How does an antibody hold a surface that mixes opposite charges with small, exposed patches of hydrocarbon and bare backbone? That is the problem posed by this site on an exosome protein from a Hadesarchaea archaeon, where the binder must find suitable partners for all three across several helices and loops. The structures and binding effects described here may be plausible, but all are computed and none is measured.

The target sequence is: MRPPLREVTVRVLVHATEDENKIMGALKNFLPSKIRVERVELEGHYGNPLVLLKARVRGKEVEEVLSFLLDRIENLASLFPKFERHLDKEGNLYLRLDKQEACGGRWVLKEGDEVIHLTLKGGGLKKRELLEFLRTKGGKWKGSGEDT

The starting antibody Fv is: VH: DVQLQESGPSLVKPSQTLSLTCSVTGDSVSFYIWSWIRKFPGNRLEYMGYVALDEKTYYNPSLKSRISITRDTSKNQYYLDLNSVTTEDTATYYCANYNLDYWGQGTLVTVSA VL: DIVLTQSPATLSVTPGNSVSLSCRASQSVRSSLHWYQQKSHESPRLLIKYGSFRASGIPSRFRGRGRGTRFRLSINSVETEDFGMYFCQQGREFPFTFGGGTKLEIK

Structure prediction before any mutation:
Amino acid sequence: MRPPLREVTVRVLVHATEDENKIMGALKNFLPSKIRVERVELEGHYGNPLVLLKARVRGKEVEEVLSFLLDRIENLASLFPKFERHLDKEGNLYLRLDKQEACGGRWVLKEGDEVIHLTLKGGGLKKRELLEFLRTKGGKWKGSGEDT
Amino acid sequence: DVQLQESGPSLVKPSQTLSLTCSVTGDSVSFYIWSWIRKFPGNRLEYMGYVALDEKTYYNPSLKSRISITRDTSKNQYYLDLNSVTTEDTATYYCANYNLDYWGQGTLVTVSA
Amino acid sequence: DIVLTQSPATLSVTPGNSVSLSCRASQSVRSSLHWYQQKSHESPRLLIKYGSFRASGIPSRFRGRGRGTRFRLSINSVETEDFGMYFCQQGREFPFTFGGGTKLEIK
């Protein structure tokens, strides 16, 4: 059985008034230790300095991150109404996690711009199959290839 | 590579405060949520508590009011204070990150008159 | 608090044979169950995360499985370096808790 996801990308903007180390720490505390966080200096619309922190998870580590997300996101069910709104045309799923809650070790979906952006790139599941996977928290899927 | 080393007294008298330091090398203490764990004689492990990235603290209720975990980013260290110790606090104390994939070597603290 | 019960307490094995260790939780921890090895006079070493994912540098002979309340750690073809204590730990609900351990010893 193919994995439901092939890649997870992570992006978060850090404004000049924010503590970059705290936000970097939030990413380091959920990403597998071998995943490198890339730091890119940017300039905002008004010339203000910004930092983009980003990471990409592929291969075997995707399953670990997915297990984390399924188990630790406190309000995952909030996605299920109007699930299609969180998908693009390619079936990629977009999640937004509260930045401040992540600094406390909590993982809460939140609307708005003060968030960690996750893009969950699909592995071939149709929209309904992905929804059912999330509703069952991966109950039928076991990406390690284990026997019974 | 992150490395952790505990330091502090090996012997503490009952009713005193046990104070331990964890020195962090290889990365900034500000990047991790930090924990203290102890192992009693007889191989029982207890998760004592942690200090989050925003310096909020979360303590095992069994230790509430006696425990304090703090950090100092300028020294790249974090600390355990355990007040009013008894002989039942004799244990090996470990510093570790929240995910428990980095551990110090452990330090045995004996509480004895 | 979530109680983790490990069995057996002691497991004697001849190197080259395979073993399986059990951890049972008093309530569901979903996948938030982790396994550690601790040898004499050493700190614990993370083996398995989230029930089944080997930590960096852990040999493939270590395999974890389970979800909910029942978890197992398997060691295929035990090597002499594998003897020591094995602990499970739940990360689902604070305060996080450990099992009482299984001692793996040479037969």

Residues are numbered sequentially along each chain, not by an antibody scheme. Each variant is made from the best design so far, the parent, and compared with it.

Heavy-chain D27, in CDR-H1, forms a salt bridge with the target's K28. Would D27T tighten or loosen the grip? Loosen it, the prediction says. Threonine makes no steady contact with the target, and the lost charge pair is the likely cost. The parent keeps D27.

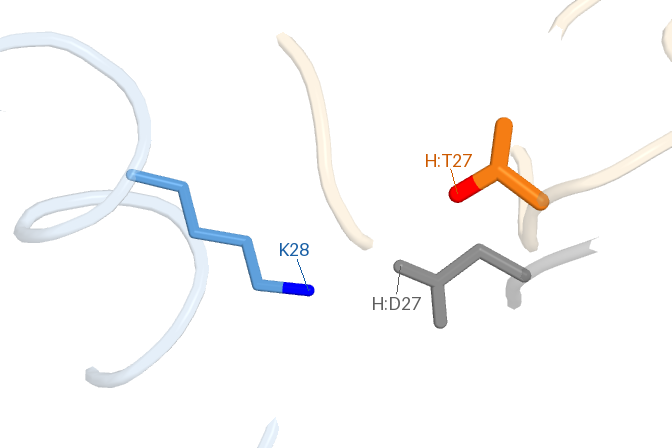
Heavy-chain D27T is shown near the target's K28, with the old side chain gray, the new one orange and target residues blue. These views use one predicted model apiece and draw its polar contacts as dashes; the text goes by what most predictions agree on, which may be fewer bonds.

Heavy-chain F31, in the same loop, rests against the target's N21, M24 and K28, and its backbone hydrogen-bonds to the target's N29. Does F31K reduce affinity? Yes, predicted affinity falls, and the swap is dropped. Lysine keeps only the N21 contact and brings its positive charge near K28. That repulsion and the lost packing probably outweigh a new hydrogen bond from light-chain R92 to the backbone of the target's D71.

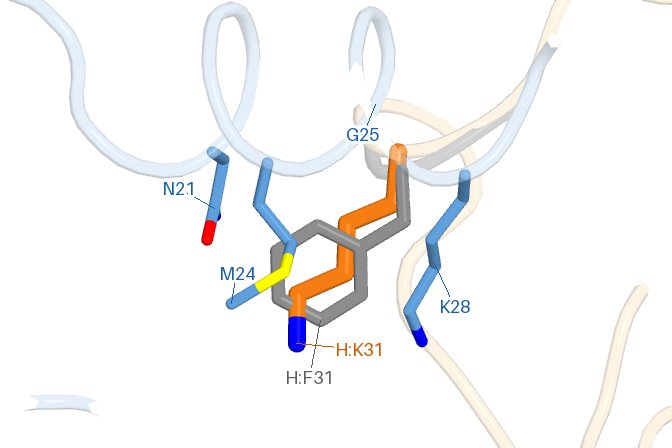
Heavy-chain F31K is shown with the target's N21, M24, G25 and K28.

Starting from the same phenylalanine and its contacts, does heavy-chain F31L help or harm? It is predicted to help, and this variant becomes the parent. Leucine still lies against the target's N21 and M24, while neighboring heavy-chain S30 gains a hydrogen bond to N21. A compact, uncharged hydrophobe may fit this helix face better than a ring does, letting the loop settle.

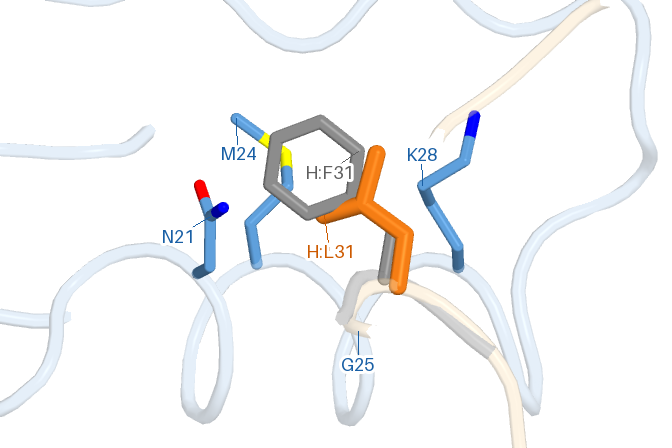
Heavy-chain F31L is shown with the target's N21, M24, G25 and K28.

Heavy-chain I33, also in CDR-H1, only grazes the target's N29, C103, G104 and G105. Does I33S make the association less stable? Yes, much less stable by prediction, so isoleucine stays. The serine variant has no dependable bound arrangement. Such faint contacts hardly explain the loss, though isoleucine's bulk may support the surrounding binder loops.

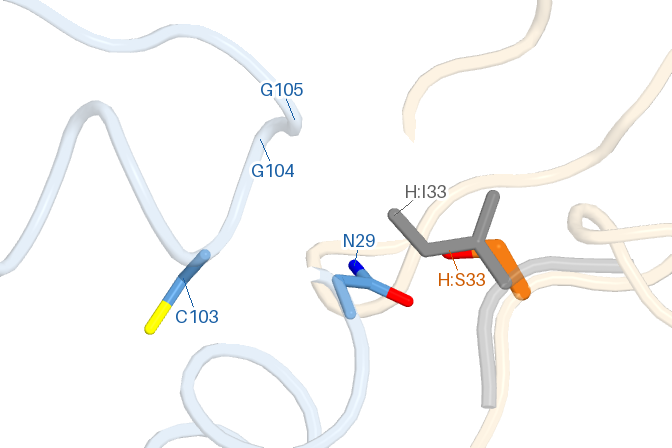
Heavy-chain I33S is shown with the target's N29, C103, G104 and G105.

What should we expect from heavy-chain L31S with I33F, replacing the leucine on the target's N21 and M24 and that same lightly touching isoleucine? Binding is expected to diminish, and the parent stands. Phenylalanine presses against the target's N29 and C103 to G105, and heavy-chain D54 and Y58 gain hydrogen bonds to that stretch. But S31 merely brushes the target's G25 and K28, and heavy-chain S30 loses its bond to N21. The losses may outweigh the gains, though neither swap is tested alone.

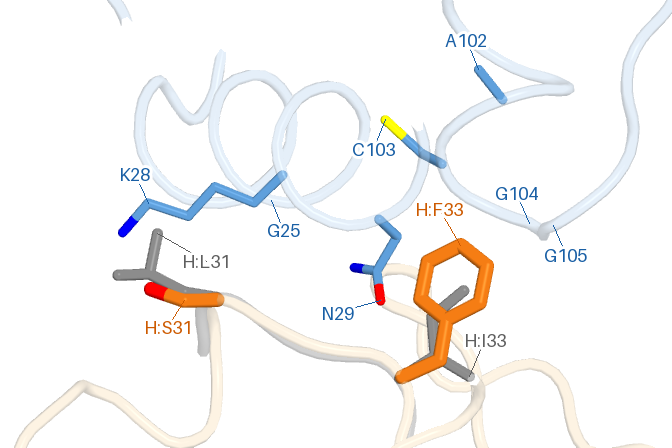
Heavy-chain I33F and L31S are shown with the target's G25, K28, N29 and A102 to G105.

Heavy-chain L31Y again replaces the leucine on the target's N21 and M24, now alongside D54G, at a CDR-H2 residue just within reach of the target's K22 and C103. True or false: this variant binds less tightly? True, and by a wide predicted margin, so both swaps are discarded. No reliable complex emerges. Tyrosine might crowd the helix, or glycine might make its loop too flexible; the pair cannot tell us which.

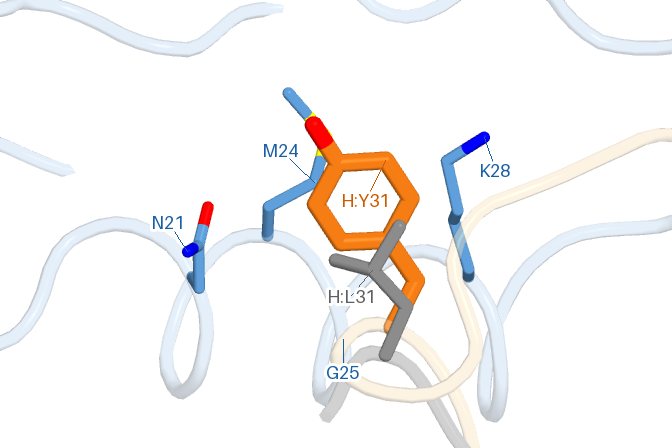
Heavy-chain L31Y is shown with the target's N21, M24, G25 and K28.

Light-chain S32, in CDR-L1, hydrogen-bonds to the target's D71, and Y50, in CDR-L2, lies on the target's S67 and F68. Would S32D with Y50F tighten or loosen the grip? Tighten it, as modelled, and both carry forward. Aspartate sits against the target's D71 and R72 and forms a salt bridge with R72, while phenylalanine extends the ring's contacts to both. Heavy-chain Y98 loses its hydrogen bond to R72. A charged partner and closer packing plausibly repay that loss, but the credit belongs to the pair.

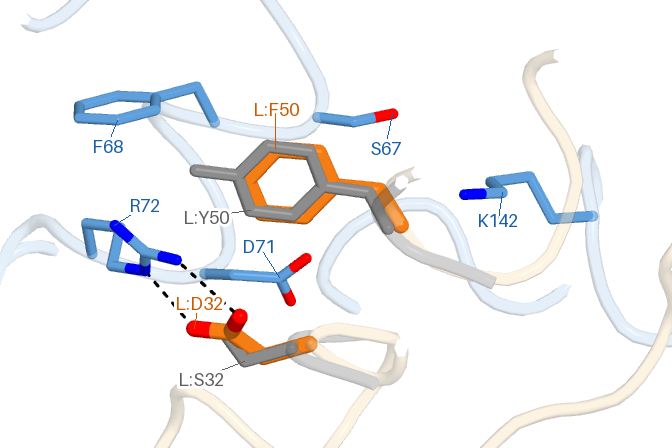
Light-chain Y50F and S32D are shown with the target's S67, F68, D71, R72 and K142.

Heavy-chain L31 now touches the target's N21, M24 and K28. Heavy-chain L53, in CDR-H2, covers the target's G25, A26 and C103 and bonds to C103 backbone to backbone. Does L31V with L53V reduce affinity? Yes, the computed drop is large, and both leucines stay. V31 loses N21 and M24, and V53 trades A26 for the target's K22. New backbone hydrogen bonds appear, but valine may be too short to fill one or both spots.

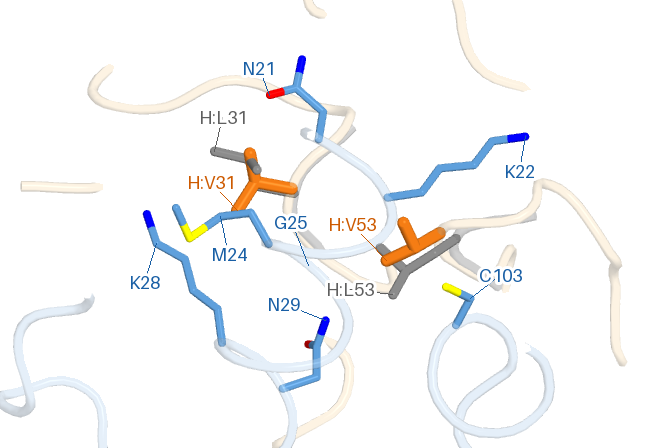
Heavy-chain L53V and L31V are shown with the target's N21, K22, M24, G25, K28, N29 and C103.

Heavy-chain A52, in CDR-H2, sits against the target's G104, and light-chain S52, in CDR-L2, skims the target's K142. Do A52V and S52T together help or harm? They are predicted to harm greatly, and neither is kept. Both retain their contacts, yet light-chain D32 stops packing against the target's D71 and R72. Extra bulk against the glycine could shift the whole binder, but the contacts leave the cause uncertain.

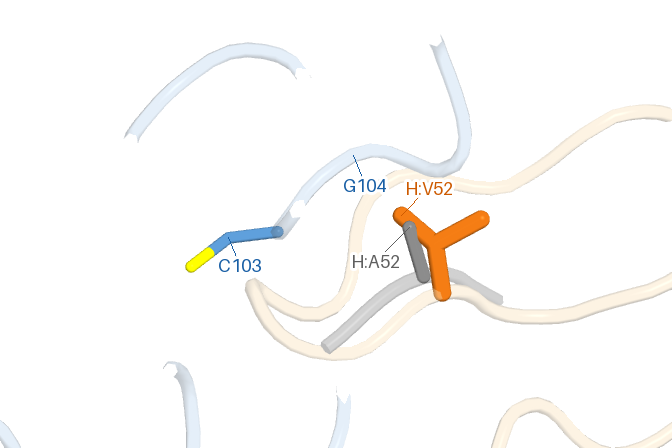
Heavy-chain A52V is shown with the target's C103 and G104.

Light-chain S31, in CDR-L1, hydrogen-bonds to the target's D71 through both backbone and side chain. Does S31L make the association less stable? Yes, far less in the prediction, which finds no trustworthy pose. Leucine lacks the hydroxyl and probably pushes hydrocarbon against a carboxylate that needs polar partners. Serine stays.

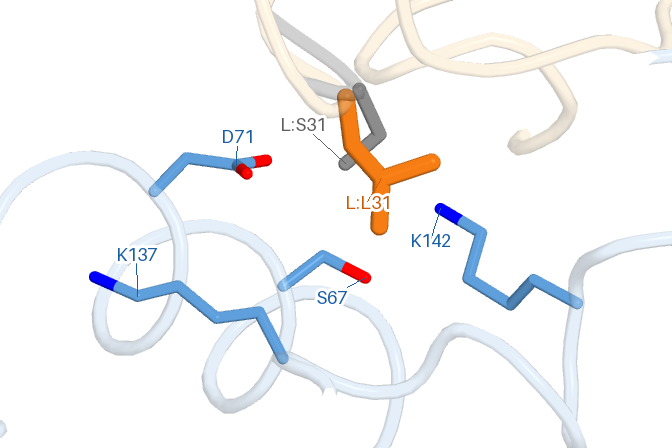
Light-chain S31L is laid onto the parent's pose, with the target's S67, D71, K137 and K142.

What is the expected effect of heavy-chain D27G with light-chain S52G, at the salt bridge to the target's K28 and the faint contact with its K142? Weaker binding is expected, so the parent is unchanged. Neither glycine steadily touches the target, and light-chain D32 loses its packing on the target's D71. The result fits the earlier cost of removing D27, although the second swap may contribute.

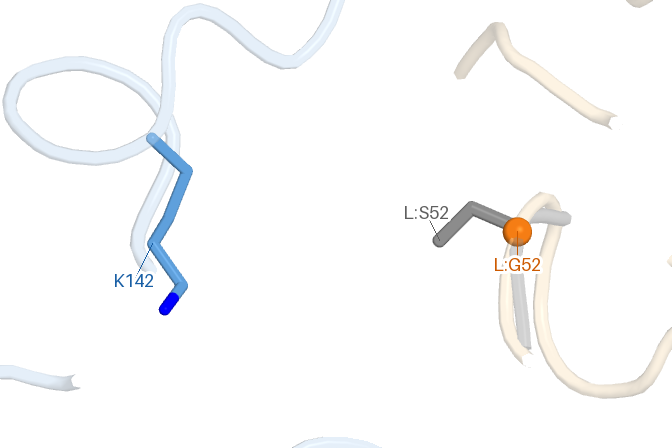
Light-chain S52G is shown with the target's K142.

Light-chain R30, in CDR-L1, leans on the target's D71 and bonds to its backbone, with the target's positive K137 close by. True or false: R30N binds less tightly? False; it is predicted to bind more tightly and becomes the parent. Asparagine hydrogen-bonds to D71 and rests against K137. A neutral amide likely suits a position between opposite charges, bonding to one without repelling the other.

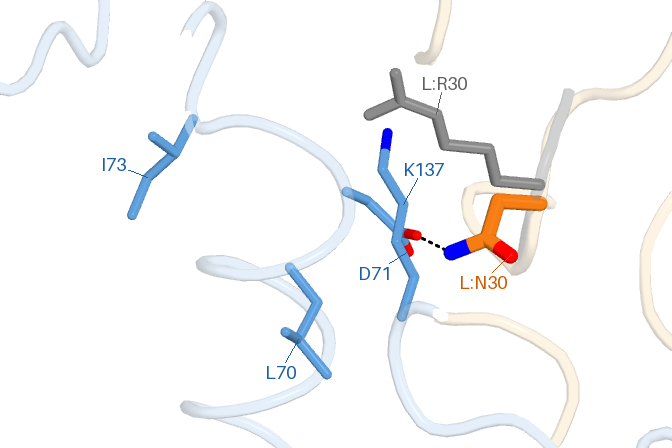
Light-chain R30N is shown with the target's L70, D71, I73 and K137.

Heavy-chain S30 hydrogen-bonds to the target's N21, and L53 still covers the target's G25, A26 and C103. Would S30L with L53I tighten or loosen the grip? The modelled grip loosens, and the pair is set aside. L30 touches N21 without bonding, I53 trades A26 for the target's K22, as valine did, and heavy-chain N99 loses a hydrogen bond to the target's N29. Lost bonds or the earlier side-chain branch at 53 could be responsible, despite added packing nearby.

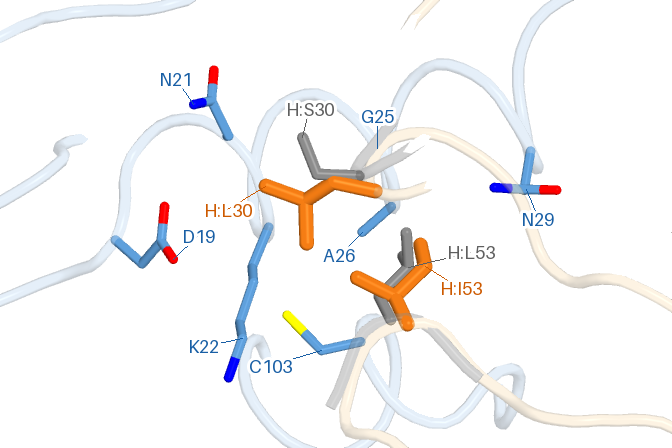
Heavy-chain L53I and S30L are shown with the target's D19, N21, K22, G25, A26, N29 and C103.

Light-chain E93, in CDR-L3, has no lasting contact with the target. Does E93S reduce affinity? No, predicted affinity is about the same, and the parent is retained. Serine makes no steady contact either, so this position probably contributes little.

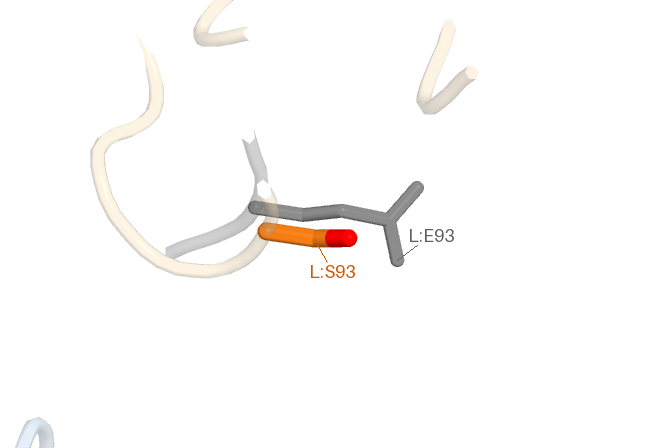
Light-chain E93S is shown, with no target residue close enough to draw.

Heavy-chain Y98, in CDR-H3, lightly touches the target's N29, R72 and G105, while light-chain F53, in CDR-L2, lies on the target's E63, E64 and S67. Do Y98V and F53L together help or harm? They help predicted binding, and both are kept. V98 only grazes N29, and L53 retains E63 and E64. Heavy-chain N99 gains a hydrogen bond to R72, and light-chain R67 settles against the target's G139. Smaller side chains may let their neighbors approach more closely, though neither swap can be credited alone.

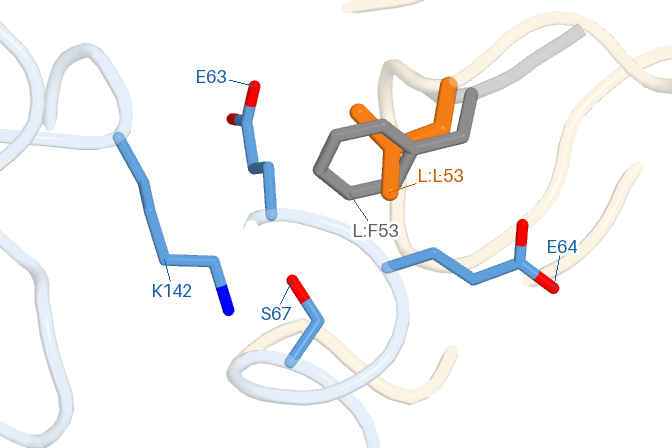
Light-chain F53L is shown with the target's E63, E64, S67 and K142.

This last variant is the best overall, with far better predicted binding than the start and a confidently modelled interface. It carries heavy-chain F31L and Y98V, and light-chain R30N, S32D, Y50F and F53L.

Its sequence is: VH: DVQLQESGPSLVKPSQTLSLTCSVTGDSVSLYIWSWIRKFPGNRLEYMGYVALDEKTYYNPSLKSRISITRDTSKNQYYLDLNSVTTEDTATYYCANVNLDYWGQGTLVTVSA VL: DIVLTQSPATLSVTPGNSVSLSCRASQSVNSDLHWYQQKSHESPRLLIKFGSLRASGIPSRFRGRGRGTRFRLSINSVETEDFGMYFCQQGREFPFTFGGGTKLEIK

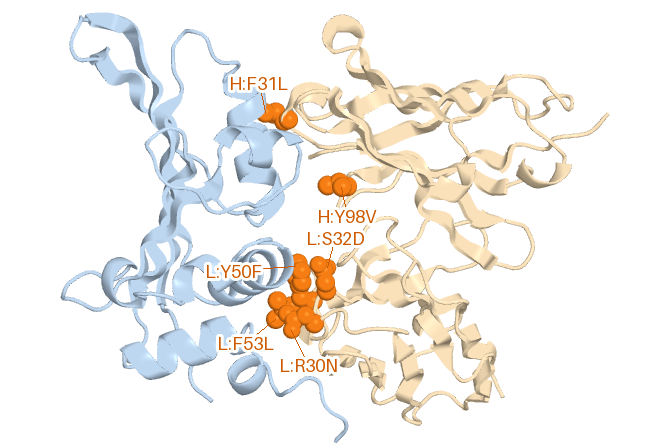
The final complex is shown with the target pale blue, the binder pale orange and the side chains that differ from the start as orange spheres.

So what does this target want? On the heavy chain, the predictions favor leucine at 31 against the target's N21, M24 and K28, with S30 bonding to N21. They also favor keeping A52 and L53 against the target's G104 and C103, although those positions change only in paired swaps. I33 and D27 appear worth keeping, even though neither is among the final design's main contacts.

On the light chain, they favor small polar residues around the target's D71 and R72: neutral N30, hydroxyl-bearing S31 and acidic D32, with heavy-chain N99 also bonding to R72. Beside these, F50 and L53 cover the target's helix, and K49 pairs with its E64. The predictions discourage positive charges beside the target's K28 or K137, serine at heavy-chain 33, and a bulky hydrophobe in place of the light-chain serine that holds D71.